The target is a type II toxin-antitoxin system HigB family toxin from Shewanella.

Target sequence: MRLLGQIKLKATQECGSDIGLWIAIWIGELSFANWKETNDVLEAYPRVEQKGANVFVFPVSDSSHRIKILLSFEKGTALIQEVYKNE

Starting binder sequence: KRERKRRRRRRRRIRTLREILRRLRRLIRRIIRQARNMSRRAREAFEEFLRAVDRMIEEVDNNDDVGEGVISGLRPIIYGILKILAQLQQ

Nothing here was tested experimentally: all structures and all changes in binding are computed predictions.

Round 1 swaps binder Arg26 to Lys and Gln89 to Leu, and predicted affinity increases. In helix 3, Gln89 hydrogen-bonds to the backbone of target Ser31, whereas leucine rests against both Ser31 and Phe32. Position 26 has no stable contact either way, so nonpolar contact with the aromatic ring is the likelier cause. This variant becomes the working design.

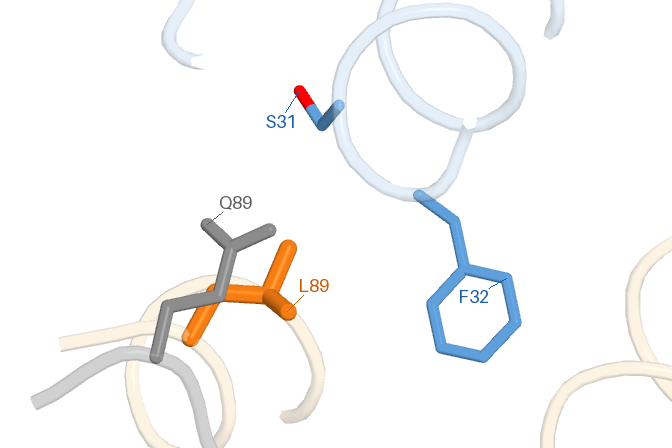
Gln89 to Leu beside target Ser31 and Phe32, with the old side chain gray, the new one orange and target residues blue. These views use one predicted model apiece and draw its polar contacts as dashes; the discussion ignores those that don't recur across predictions.

Round 2 swaps Leu24 to Tyr, Gln34 to Lys, Ala35 to Tyr and Leu89 to Met. The variant scores far below the working design. The original residues touch target Ile25, Ser31 and Phe32, where two bulky tyrosines may not fit, but no reliable binding geometry emerges to test that idea.

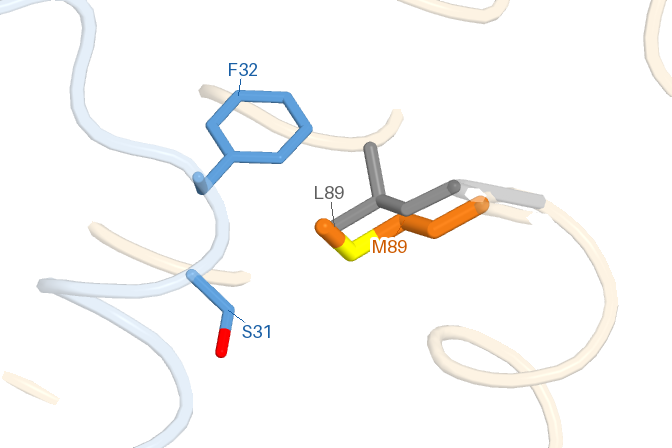
Leu89 to Met, shown with target Ser31 and Phe32.

In round 3, Arg12 to Lys, Ile20 to Val, Leu27 to Met and Leu82 to Phe are together disfavored by the calculation. Binder Leu27 in helix 1 spans target Gly28, Glu29 and Phe32, while methionine retains only Glu29. Binder Phe82 gives up target Ile27 and reaches Gly28 and Phe32, and positions 12 and 20 keep their partners. Looser packing at position 27 may contribute.

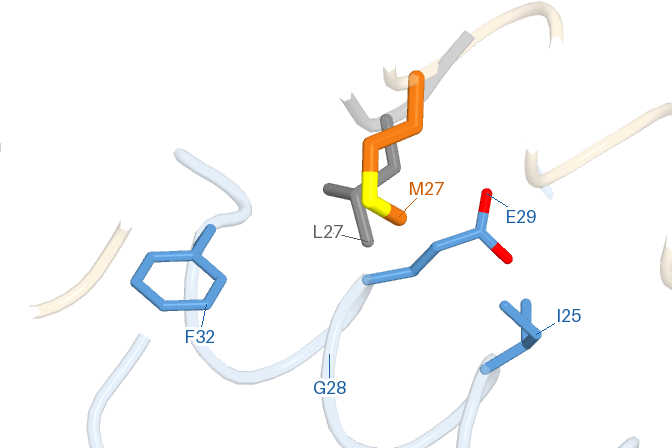
Leu27 to Met among target Ile25, Gly28, Glu29 and Phe32.

Round 4 combines Arg23 to Val, Arg30 to Met, Gln34 to Asn and Ala35 to Ile, and predicted affinity decreases sharply. Binder Arg23 lies along target Trp22 and Ile25 and forms a salt bridge with Glu29; valine has neither the reach nor the charge for this. The other swaps alter neighbors of target Phe32. The variant cannot be placed with confidence, so the cause is uncertain.

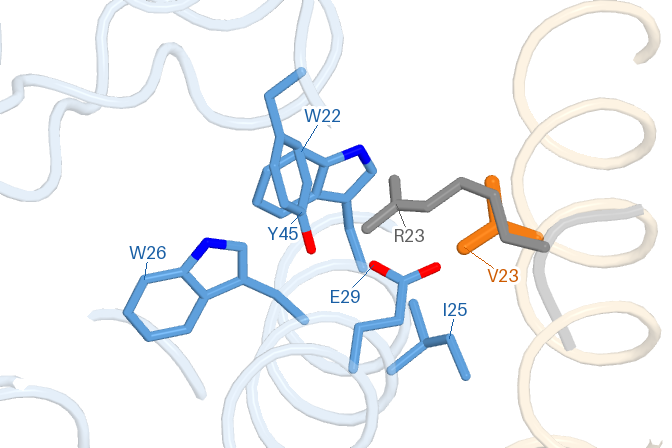
Arg23 to Val, overlaid on the earlier design's pose, with target Trp22, Ile25, Trp26, Glu29 and Tyr45.

With Arg23 to Tyr, Leu24 to Ala, Leu82 to Val and Leu89 to Met, round 5 scores well below the working design. Its placement is also unreliable. Tyrosine cannot form the salt bridge to target Glu29, and the smaller residues at 24 and 82 would offer less nonpolar surface to target Ala24, Ile25 and Ile27.

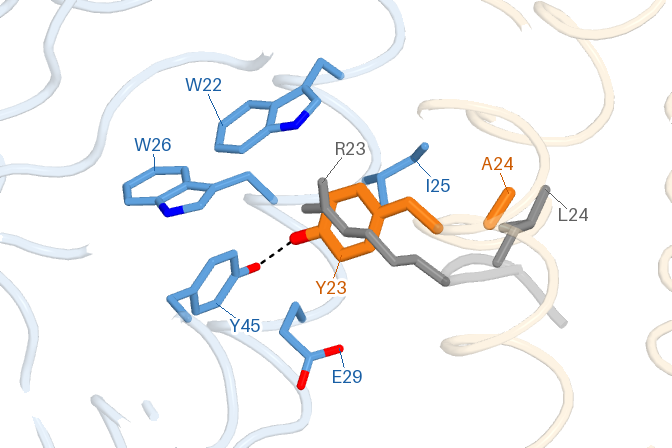
Arg23 to Tyr and Leu24 to Ala near target Trp22, Ile25, Trp26, Glu29 and Tyr45.

Round 6 swaps Glu19 to Asp, Ile78 to Val, Tyr79 to Trp and Leu85 to Ile. The calculation strongly disfavors the set. The shorter Asp19 loses the hydrogen bond to target Trp22. In helix 3, positions 78 and 79 both lose target Ala24, and Ile85 keeps target Phe32 but not Gly28, suggesting that this helix sits less snugly.

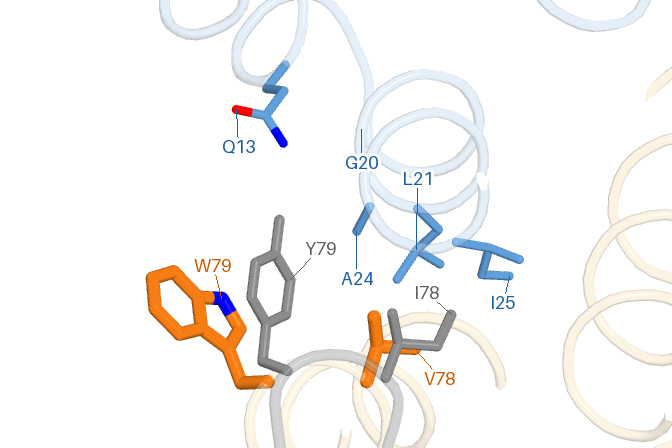
Ile78 to Val and Tyr79 to Trp with target Gln13, Gly20, Leu21, Ala24 and Ile25.

Round 7 introduces Leu24 to Phe, Arg30 to Met, Leu85 to Trp and Leu89 to Met, with a large decrease in predicted affinity. Positions 24 and 30 keep their partners, but Trp85 loses target Gly28 and Met89 no longer holds target Ser31 or Phe32. Binder Arg23, Leu27 and Leu82 also shed contacts, as might happen if the larger rings push the helices away.

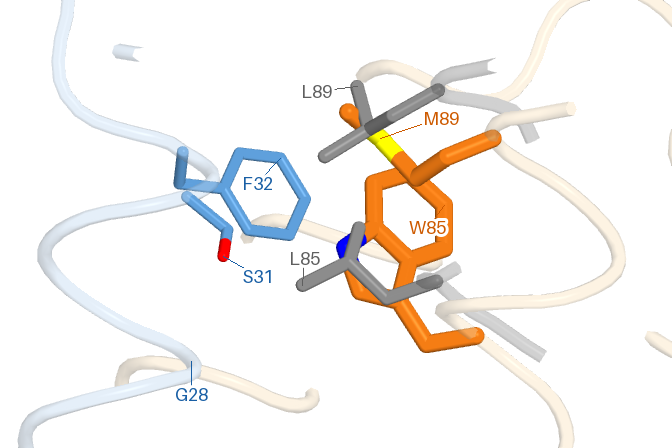
Leu85 to Trp and Leu89 to Met beside target Gly28, Ser31 and Phe32.

Round 8 makes the swaps Leu27 to Lys, Ile31 to Tyr, Gln34 to Gly and Leu89 to Tyr, and scores far below the working design. All the original residues touch target Phe32. Surrounding that ring with a charge and bulkier groups, while adding a helix-weakening glycine, plausibly disrupts the site, although the model settles on no dependable arrangement.

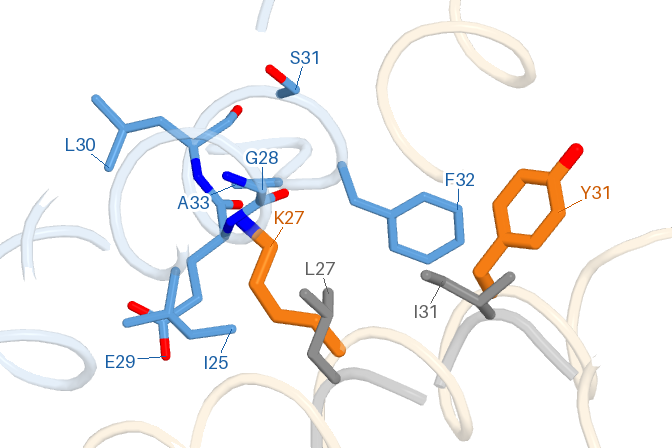
Leu27 to Lys and Ile31 to Tyr, overlaid on the earlier design's pose, with target Ile25 and Gly28 through Ala33.

In round 9, Glu19 to Asn, Arg23 to Tyr, Gln34 to Asp and Leu85 to Trp decrease predicted affinity steeply. The new contacts cannot be assigned reliably. The swaps replace the binder's hydrogen-bond partner for target Trp22, remove the charge paired with Glu29 and change residues bordering Phe32; any of these could matter.

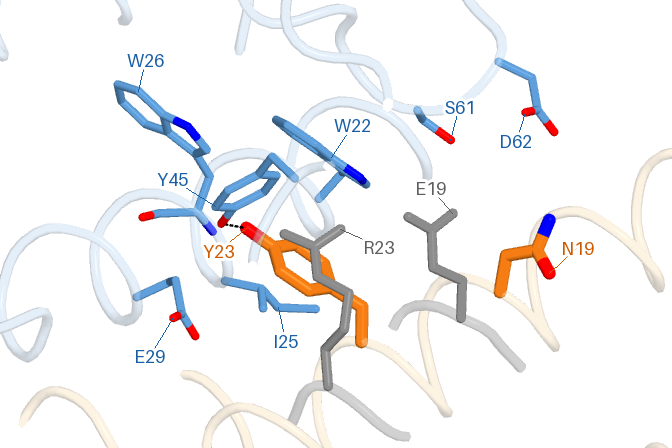
Arg23 to Tyr and Glu19 to Asn with target Trp22, Ile25, Trp26, Glu29, Tyr45, Ser61 and Asp62.

Round 10 pairs Leu82 to Glu with Leu89 to Ile, and the result is heavily disfavored. Binder Leu82 sits against target Ala24 and Ile27, whereas glutamate only grazes Ala24; a carboxylate is probably a poor match for this nonpolar surface. Binder Ile89 keeps target Ser31 but loses Phe32, so both swaps may carry a cost.

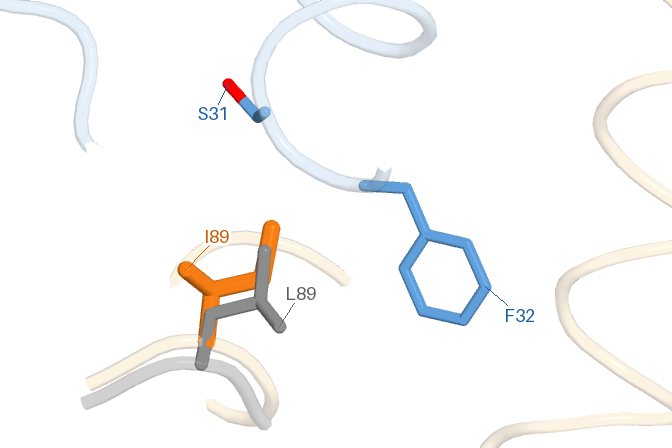
Leu89 to Ile next to target Ser31 and Phe32.

Round 11, with Arg30 to Pro and Gln34 to Ala, scores below the working design. Proline still meets target Phe32, but alanine scarcely reaches it, and binder Arg23 trades target Trp22 for Tyr45 and the backbone of Ala44. Proline lacks the backbone hydrogen that a helix needs, so distortion of helix 1 is a possible explanation.

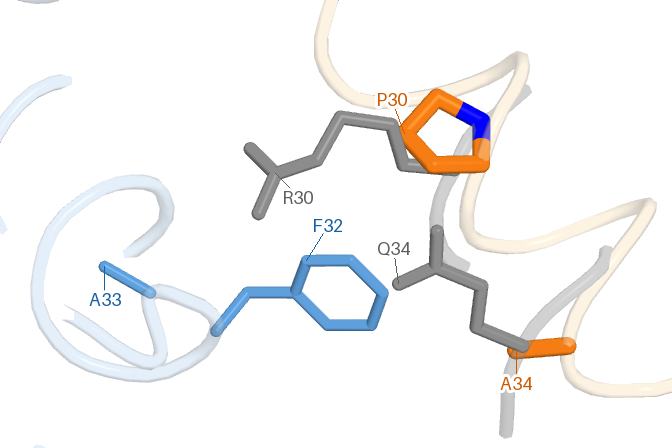
Arg30 to Pro and Gln34 to Ala beside target Phe32 and Ala33.

Round 12 swaps Glu19 to Asp, Arg75 to Glu, Ile78 to Val and Ala86 to Asn. Predicted affinity decreases. Binder Glu75 still touches target Leu21, Val78 covers target Leu21, Ala24 and Ile25, and position 86 stays clear of the interface. The evident loss is again the hydrogen bond from position 19 to target Trp22, though asparagine may also weaken helix 3.

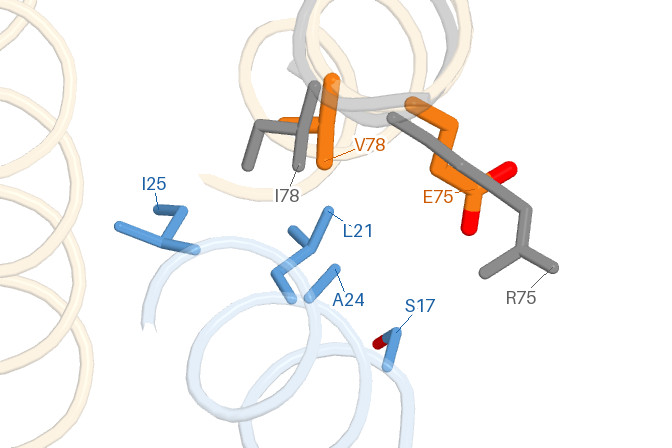
Ile78 to Val and Arg75 to Glu with target Ser17, Leu21, Ala24 and Ile25.

Round 13 swaps Thr16 to Ile, Ile20 to Leu, Ile31 to Val and Gly67 to Ser, and the calculation favors the combination. Position 20 shifts from target Leu21 and Trp22 to Trp22 and Ile25, and binder Arg12 gains a salt bridge with target Asp62. These changes may outweigh the loss of Thr16's hydrogen bond to target Ser61 and of Leu85's contact with target Phe32. Binder Val31 retains that ring, while loop residue 67 has no lasting contact. All four swaps enter the working design.

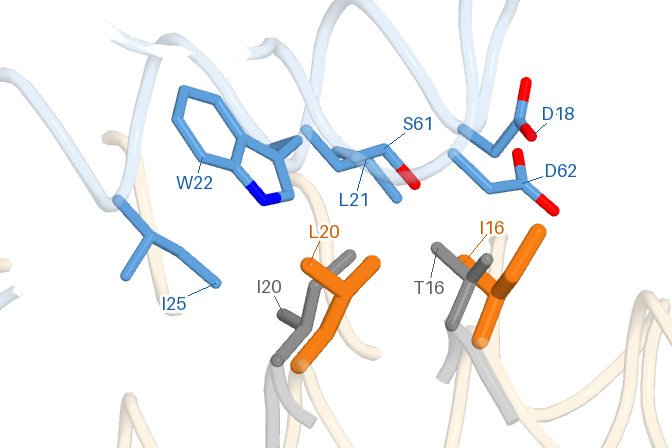
Ile20 to Leu and Thr16 to Ile with target Asp18, Leu21, Trp22, Ile25, Ser61 and Asp62.

Round 14 tests Ala35 to Arg and Ile78 to Val, leaving predicted affinity essentially unchanged. Binder loop residue 35 loses target Phe32 while binder Leu27 picks it up, and valine reaches the same target Leu21, Ala24 and Ile25 as isoleucine. Neither swap is kept.

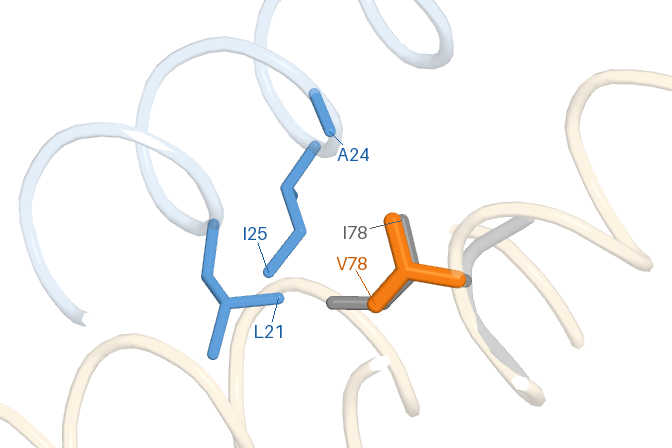
Ile78 to Val against target Leu21, Ala24 and Ile25.

In round 15, Asn37 to Gly with Ile78 to Val scores level with the working design. Loop position 37 makes no persistent contact in either form, and Val78 again preserves its partners. Valine thus appears tolerated here, which suggests that the losses in rounds 6 and 12 owe more to the accompanying swaps. The working design stands.

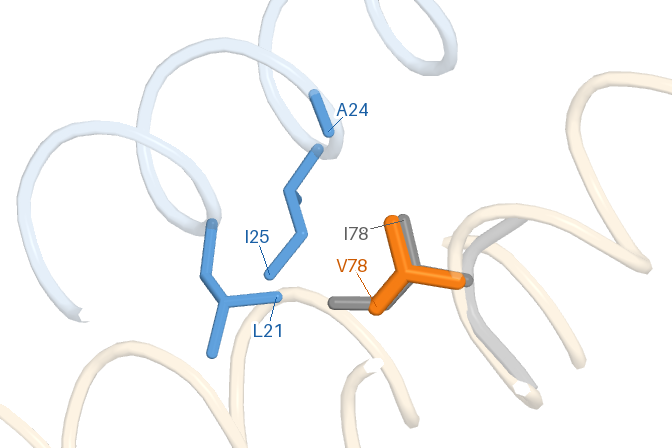
Ile78 to Val, drawn with target Leu21, Ala24 and Ile25.

Round 16 swaps Leu17 to Met, Arg30 to Gln, Ile71 to Leu and Arg75 to Glu, and predicted affinity increases. Binder Met17 and Leu20 now reach target Leu21. Gln30 exchanges side-chain packing for a hydrogen bond to the backbone of target Phe32, and Glu75 leaves target Leu21 to hydrogen-bond with Ser17, a bond absent in round 12. Binder positions 24, 34, 35 and 71 lose their contacts. The new packing and hydrogen bonds may compensate, but no swap is isolated. All are carried forward.

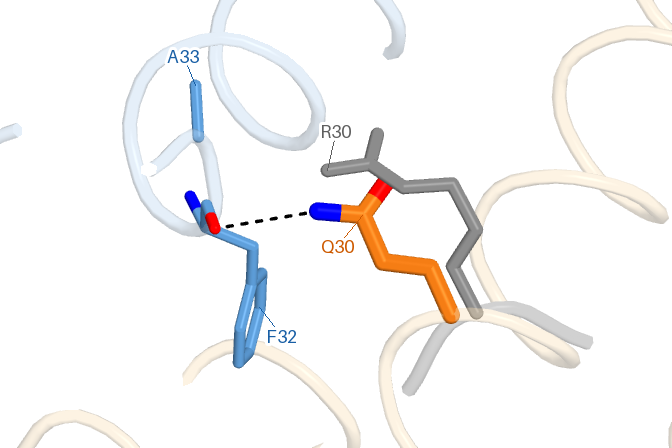
Arg30 to Gln beside target Phe32 and Ala33.

The best design carries the swaps of rounds 1, 13 and 16. It scores far above the starting binder, and its interface is predicted with confidence.

Final binder sequence: KRERKRRRRRRRRIRIMRELLRRLRKLIRQVIRQARNMSRRAREAFEEFLRAVDRMIEEVDNNDDVSEGVLSGLEPIIYGILKILAQLLQ

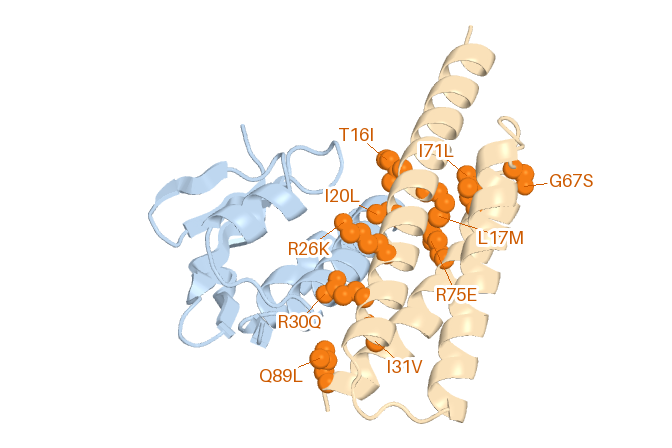
The final complex, with the target pale blue, the binder pale orange and side chains that differ from the start as orange spheres.

The predictions favor a binder whose helices 1 and 3 cover the target's nonpolar strip of Leu21, Trp22, Ala24, Ile25, Gly28 and Phe32, mostly with medium-sized aliphatic side chains. Binder Met17, Leu20, Ile78 (or valine), Tyr79 and Leu82 cover the Leu21 end, while Leu27, Val31, Leu85, Leu88 and Leu89 surround target Phe32. Polar partners complete the site: binder Arg23 pairs with target Glu29 while lying along Trp22 and Ile25, binder Arg12 pairs with target Asp18 and Asp62, and binder Gln30 and Glu75 hydrogen-bond to the target's Phe32 backbone and Ser17, respectively.

Disfavored variants include those that replace binder Arg23 or Leu89, shorten Glu19, put charge at 27 or 82, add large rings at 24, 31 or 85, or place proline in helix 1. Because these swaps always come in combination, they indicate changes to avoid without establishing the cost of each.